Mutating a nanobody against YagV

The nanobody covers a surface of YagV, a protein from Enterobacterales, made up of an exposed strand, a nearby proline-bearing loop and a mix of nonpolar and charged side chains. All structures and binding effects here are computed predictions, not experimental measurements.

Target sequence: MKRWYAAIISAALLSFSAHALYLDSTIYEMPADKSFISKRIFNDSKKQNVYRISAVKIDKPGPGGEKRQDIEEGELIFAPLTFSLAPDAGEFFKIFYRGPQDDRERYYRVQFTELPVTMFPERNGGKRSEAIPAIALDTILVVRPRKIDLRYTLDEQDGVLKNTGNTFFKIIVQQGCNSTDDEATIRYVLPGETYRSSGLKNQNKKFIVALHKYNPIGNACFKPDS

Starting nanobody: EVQLVESGGGLVQAGESLRLSCAASGSISSGSTMGWYRQPPGKQREGVAAIDSRGIIDYAESVKGRFAISKANAKNTVYLQMNSLRPEDTAVYYCKVEVLLGMYWGQGTQVTVSS

A model of the two together, with the target as the first chain:
Amino acid sequence: MKRWYAAIISAALLSFSAHALYLDSTIYEMPADKSFISKRIFNDSKKQNVYRISAVKIDKPGPGGEKRQDIEEGELIFAPLTFSLAPDAGEFFKIFYRGPQDDRERYYRVQFTELPVTMFPERNGGKRSEAIPAIALDTILVVRPRKIDLRYTLDEQDGVLKNTGNTFFKIIVQQGCNSTDDEATIRYVLPGETYRSSGLKNQNKKFIVALHKYNPIGNACFKPDS
Amino acid sequence: EVQLVESGGGLVQAGESLRLSCAASGSISSGSTMGWYRQPPGKQREGVAAIDSRGIIDYAESVKGRFAISKANAKNTVYLQMNSLRPEDTAVYYCKVEVLLGMYWGQGTQVTVSS
């Protein structure tokens, strides 16, 4: 005689799902006409944490870059540099740029590190564990050139877009003429970079987004009927 | 530079299973988020499942318990195991990869579930 046993099935199998720290965007910019920005950061974890901000200067973000460069003392200033956030709380922090005032775009990795409760390891020959800082959030700050030169070339026949200026932009390639940005391919195009894609050849609406402007580019989908 | 190719779609009957694959070509950093979206006939594209660089997974409520997302980092491939398929799961399924400097979509693969 078999005994039937009702299995308890969890309606949802959840790994613990607390995110530690987040921003509304992990790439953000210092505009050409500003020397500081303010950002709001949130702790969506279930415990109060202490965070520290640090930055490294890089040649460019992403593949083929990330080479560390020398950063001068005071080039970037964070206020506050260290802060505590309660669960579900947010705080404003400011970033001040005090670096060169020229036509070069500059890139920084800005990291937010969760600081552990400080515990010194035991040295009496037992097992030791060391509490180490953990990166809670890793972001990119782009300091736009203080003198903007936004330029590009687009070859729709060969599907080639080149950033010929000194500042980055986003390229948005929608899916056809009657779509939205929600389904679009989006890519950042850095100064001097060439972007090649079949989407640039196709009958797609294409836009460059930079400097608070959303500009159509190319002839696809914009040709007048008469 | 990143190109996505979906495969594994097709026509199946209700209650059957399919496994979708999305292979990413090109250079993908370890910080990528990979996911699956679908566009049912005559409807807007909607999220199905996503897995981030830390392995955190998120599912749409309509597929929880039936679908499972996974990835093979050595192959730059994300999978969607779709079990107990229903006619309302009929859609074009799209792979999405979000990296630091961009957001990329595949061309889509058709999944049709007949009653």

Numbering is sequential along each chain, with no antibody scheme. Each design is built from and compared with the reference, the best design so far, initially the starting nanobody.

What are Ser27 to Val and Leu101 to Gln likely to do to binding? In the binder, CDR1 Ser27 grazes target Pro63, while CDR3 Leu101 rests against target Pro61 and Tyr188, pairing backbones with the latter.

Result: They likely diminish it. No reliable pose emerges, and neither mutation can be blamed alone.

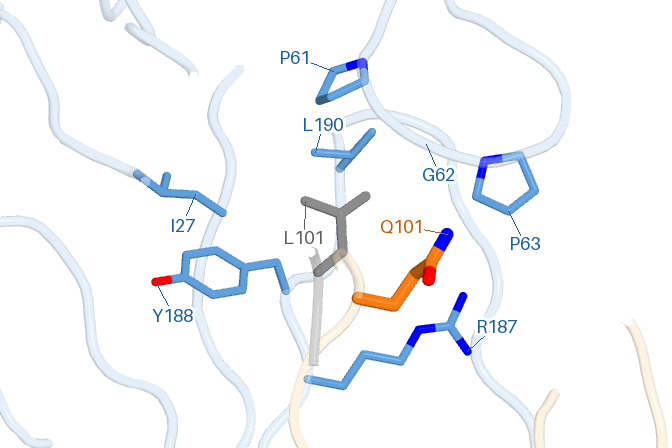
Leu101 to Gln on the reference pose (old side chain gray, new orange), with target Pro61 and Tyr188 in blue. In every panel, a dashed line is a polar contact in that particular model; the text follows the consensus of the predictions, so the two can differ.

Is Ser27 to Asp, which changes the side chain grazing target Pro63, bad news for predicted binding?

Result: No, predicted binding rises greatly, and this becomes the reference. Asp27 settles against Pro63, and the pose shifts. Binder Glu1 meets target Ser197, leaving both a salt bridge with Arg187 and the like charge of Glu193. The gain may reflect this repositioning.

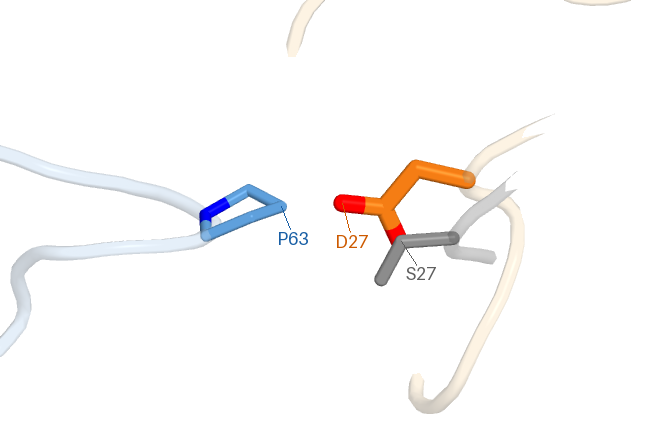
Ser27 to Asp beside target Pro63.

Can Leu100 to Asn and Tyr104 to Asp be made without losing predicted binding? In CDR3, Leu100 touches target Ile27 and Pro61, while Tyr104 lies against target Thr185 and hydrogen-bonds to Arg187.

Result: No, binding likely drops sharply. The model finds no dependable pose. Both replacements remove nonpolar surface, but their effects cannot be separated.

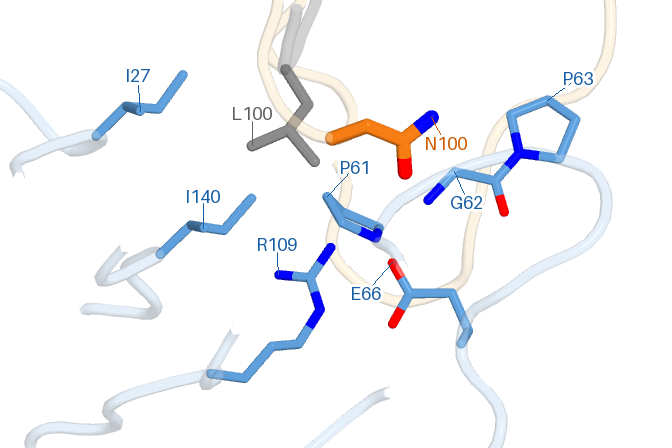
Leu100 to Asn near target Ile27, Pro61 and Ile140.

Does Gly102 to His reduce predicted affinity? This CDR3 glycine lightly brushes target Ile186 and Arg187.

Result: Yes, predicted affinity falls greatly, and the binder's placement becomes uncertain. Both neighbours of Gly102 pair backbones with the target strand, so a bulky side chain may disturb that close approach.

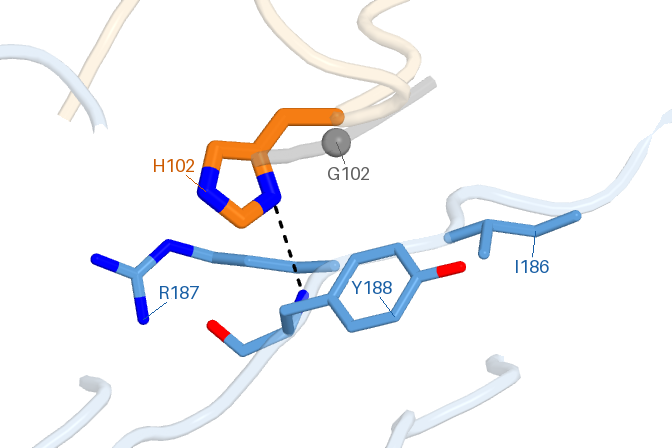
Gly102 to His beside target Ile186, Arg187 and Tyr188.

What is Ala50 to Phe likely to do to binding? This CDR2 alanine has no consistent target contact.

Result: It likely diminishes it. The pose shifts, yet the ring finds no lasting partner, so the contacts do not explain the loss.

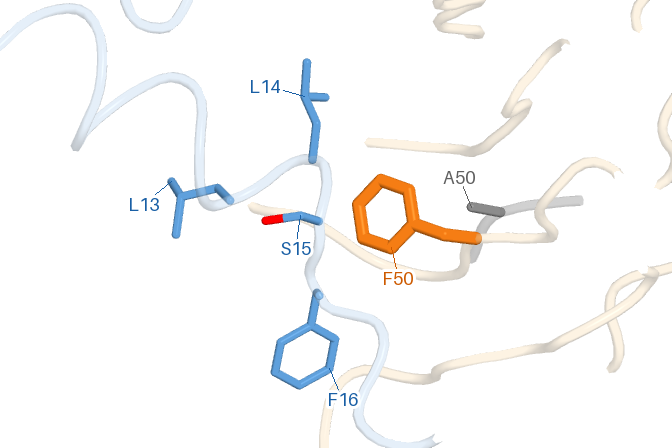
Ala50 to Phe near target Leu13 and Phe16.

Is Leu100 to Lys bad news for predicted binding? The leucine sits against target Ile27 and Pro61.

Result: Yes, predicted binding suffers badly, with no reliable pose. Target Arg109 is nearby and may repel the added positive charge.

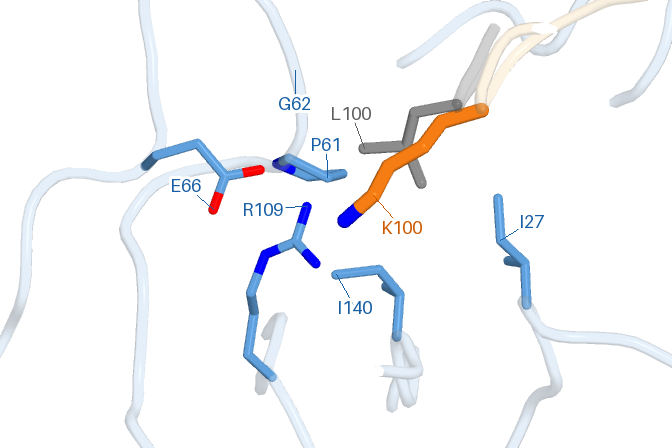
Leu100 to Lys on the reference pose, near target Ile27, Glu66 and Arg109.

Can Met103 to Gln be made without losing predicted binding? This CDR3 methionine leans on target Ile186, and their backbones hydrogen-bond.

Result: Yes, binding is expected to hold about steady, and the reference keeps methionine. Gln103 preserves both contacts and adds a hydrogen bond to the backbone of target Ala184. A neutral side chain of similar length apparently suffices.

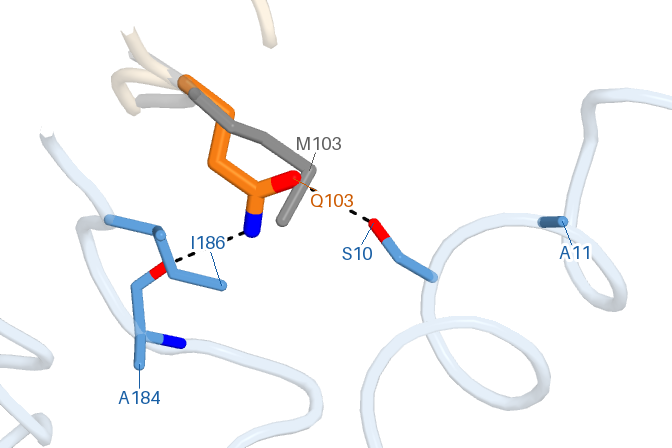
Met103 to Gln beside target Ala184 and Ile186.

Does Tyr104 to Met reduce predicted affinity? The tyrosine contacts target Thr185 and hydrogen-bonds to Arg187.

Result: Yes, predicted affinity drops steeply, and no trustworthy pose remains. Methionine is nonpolar but lacks the flat ring and hydroxyl that probably suit this stretch of strand.

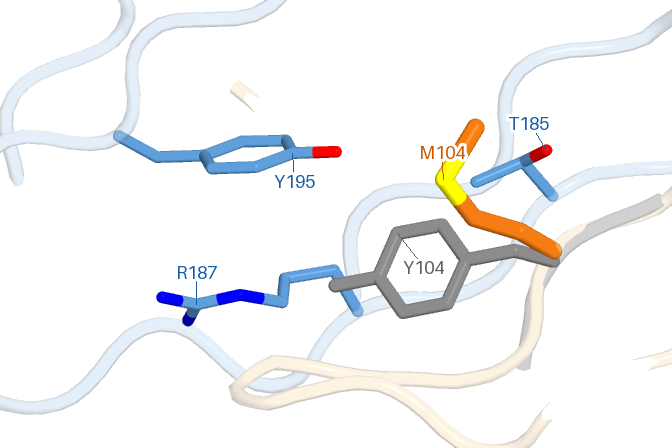
Tyr104 to Met on the reference pose, near target Thr185, Arg187 and Tyr195.

What is Arg54 to Val likely to do to binding? This CDR2 arginine just reaches target Phe16.

Result: It likely diminishes it. The pose shifts, and Val54 makes no lasting contact. Shorter reach may matter, though so faint a contact is a weak explanation.

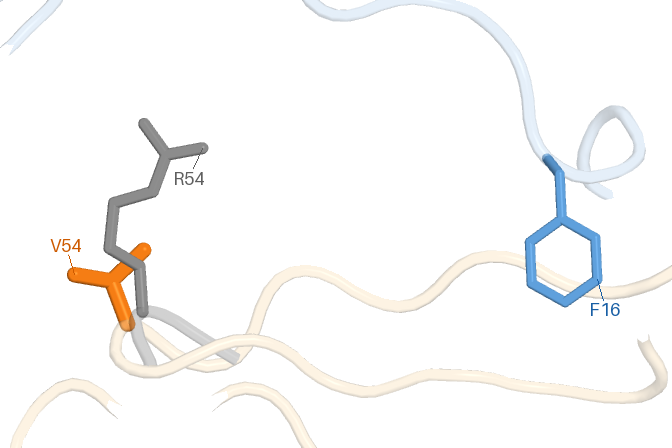
Arg54 to Val near target Phe16.

Are Ala50 to Thr and Leu101 to Arg bad news for predicted binding? Ala50 has no regular partner, while Leu101 touches target Pro61 and Tyr188.

Result: Yes, predicted binding suffers. In a shifted pose, Thr50 remains unengaged. Arg101 keeps its packing and backbone bond with Tyr188, reaches target Leu190 and forms a salt bridge with Glu193, but it loses Pro61 and approaches the positive Arg187. Those costs may outweigh the bridge, although Thr50 could also contribute.

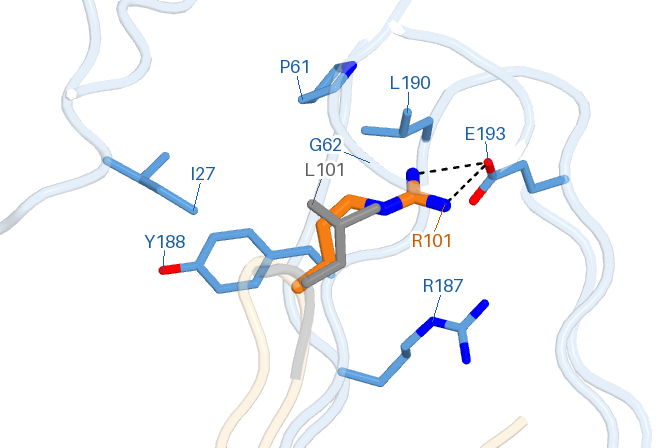
Leu101 to Arg among target Arg187, Tyr188, Leu190 and Glu193.

Can Asp58 to Gln be made without losing predicted binding? This CDR2 aspartate has no persistent target contact.

Result: Yes, predicted binding stays about level, and the reference stands. The pose shifts and Gln58 meets target Phe16, a new contact that brings no clear benefit.

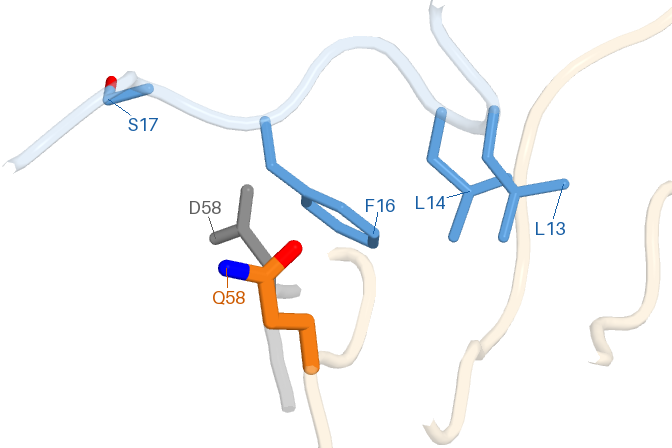
Asp58 to Gln near target Leu14 and Phe16.

Does Tyr104 to Val, replacing the residue that engages target Thr185 and Arg187, reduce predicted affinity?

Result: Yes, the predicted loss is large, and the pose is unresolved. Like methionine, valine cannot supply the side-chain hydrogen bond, suggesting that nonpolar character alone is insufficient here.

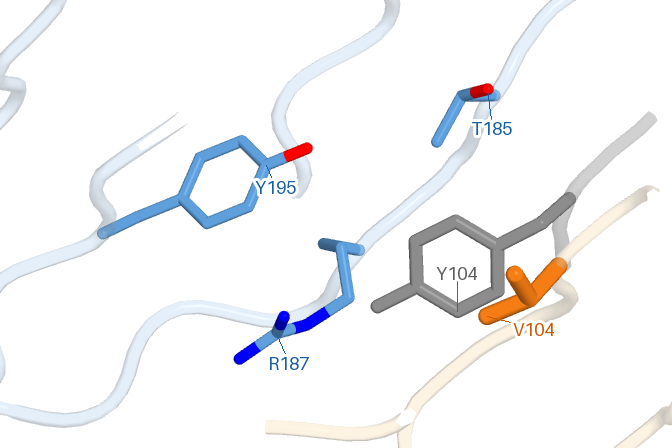
Tyr104 to Val near target Thr185, Arg187 and Tyr195.

What are Asp58 to Glu and Met103 to Glu likely to do to binding? Asp58 lacks a regular partner, while Met103 packs and pairs backbones with target Ile186.

Result: They likely diminish it greatly. No dependable pose emerges. A charge against nonpolar Ile186 could be costly, but this pair alone cannot establish that.

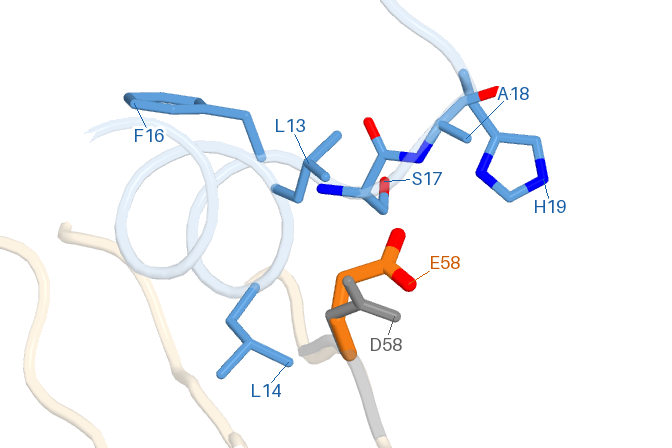
Asp58 to Glu on the reference pose, near target Leu13, Phe16 and Ser17.

Is Asp58 to Glu by itself bad news for predicted binding? It lengthens a side chain that has no firm target contact.

Result: No, the prediction is about neutral, and the reference is unchanged. Glu58 remains unengaged as the pose shifts. This points to Glu103 in the preceding loss, and since glutamine is tolerated there, charge is the probable cause.

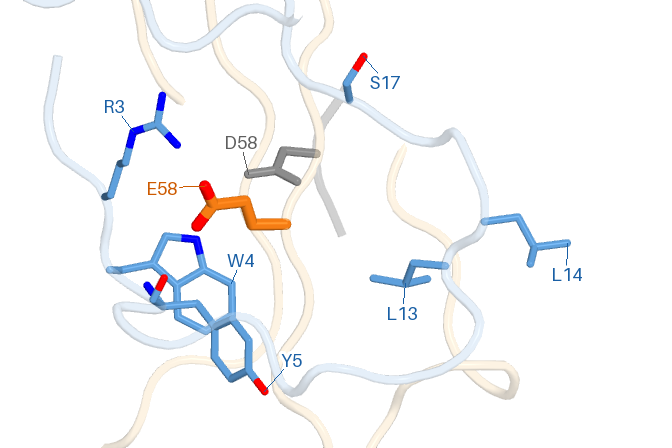
Asp58 to Glu near target Leu13, Leu14 and Ser17.

Can Val99 to Glu and Leu101 to Met be made without losing predicted binding? In CDR3, Val99 has no stable contact, while Leu101 rests on target Pro61 and Tyr188.

Result: Yes, binding is expected to improve, and both mutations enter the reference. Glu99 finds no stable partner. Met101 keeps the backbone bond to Tyr188 and lies against target Pro61, Gly62 and Leu190. The shifted pose also brings binder Glu1 against target Arg196 and binder Tyr104 against target Arg187. Flexible methionine may fit this surface better, but neither mutation is tested alone.

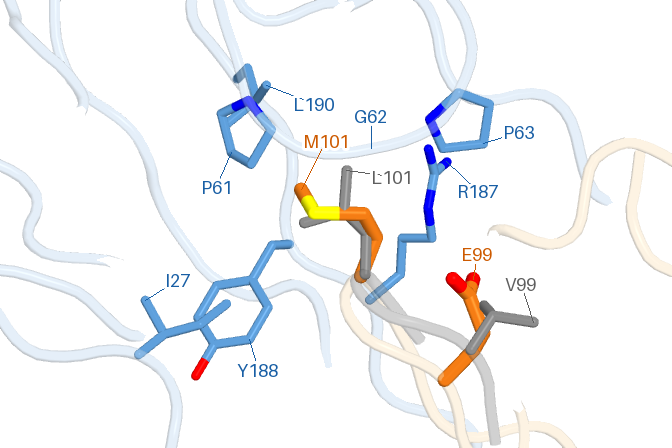
Leu101 to Met and Val99 to Glu, with target Pro61, Gly62, Tyr188 and Leu190.

Do Asp58 to Glu and Gly102 to Arg reduce predicted affinity? Asp58 now grazes target Ser15, and Gly102 skims target Ile186 and Arg187.

Result: Yes, predicted affinity falls sharply, leaving no reliable pose. Glu58 is harmless in the earlier reference, so Arg102 is the likelier cause, perhaps crowding the strand as histidine may.

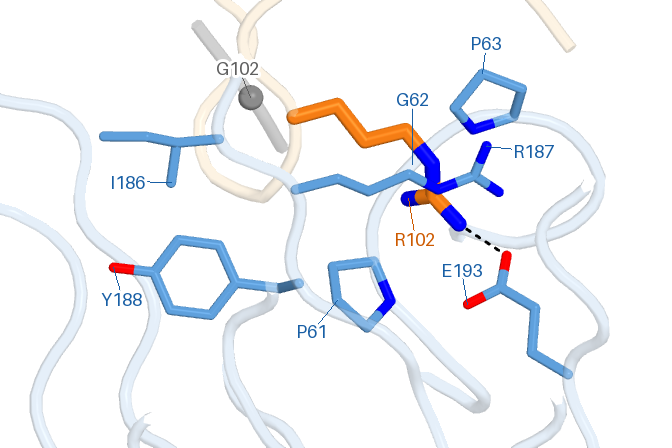
Gly102 to Arg near target Ile186, Arg187 and Tyr188.

What is Leu100 to Glu likely to do to binding? The leucine now lies against target Ile27 and Ile140.

Result: It likely enhances it, and this becomes the reference. Glu100 keeps the Ile140 contact and forms a salt bridge with target Arg109, which may outweigh the nearby like charge of Glu66. That fits the loss with lysine. As the pose shifts, binder Val2 meets target Tyr195 and pairs backbones with Arg196, Met101 trades packing against target Gly62 for Tyr188, and Glu1 leaves target Ser197.

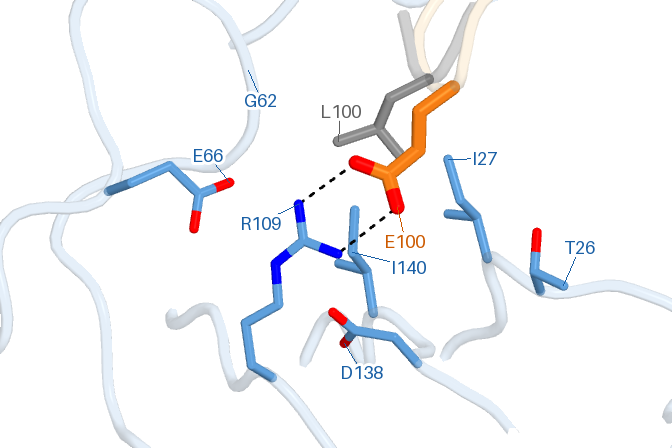
Leu100 to Glu among target Glu66, Arg109 and Ile140.

The best design carries Ser27 to Asp, Val99 to Glu, Leu100 to Glu and Leu101 to Met. It is predicted to bind far better than the start, with a confidently modelled interface.

Final nanobody: EVQLVESGGGLVQAGESLRLSCAASGDISSGSTMGWYRQPPGKQREGVAAIDSRGIIDYAESVKGRFAISKANAKNTVYLQMNSLRPEDTAVYYCKVEEEMGMYWGQGTQVTVSS

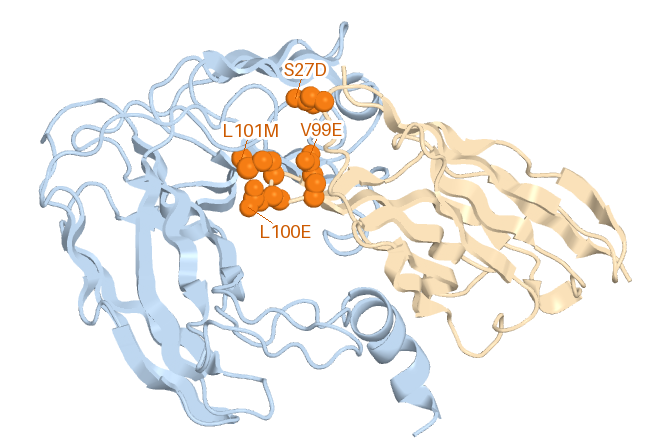
The final complex, with the target pale blue, the binder pale orange and the mutated side chains as orange spheres.

The predictions favor a binder whose CDR3 pairs backbones with target Ile186 and Tyr188. Along that loop they favor glutamate at 100 facing target Arg109, nonpolar methionine at 101 (tested together with Glu99), glycine at 102, uncharged methionine or glutamine at 103, and tyrosine at 104. In CDR1 they favor aspartate at 27, beside target Pro63.

Around this core, binder Arg45 and Trp105 engage target Glu183, binder Tyr37 covers target Ile9 and Leu13, binder Val2 pairs with target Arg196, and CDR2 rests on target Phe16. Binder position 58 tolerates aspartate, glutamate or glutamine. The predictions argue against lysine at 100, bulk at 102, negative charge at 103, methionine or valine at 104, phenylalanine at 50 and valine at 54. Glutamine and arginine at 101 are also suspect, though each appears only alongside another mutation.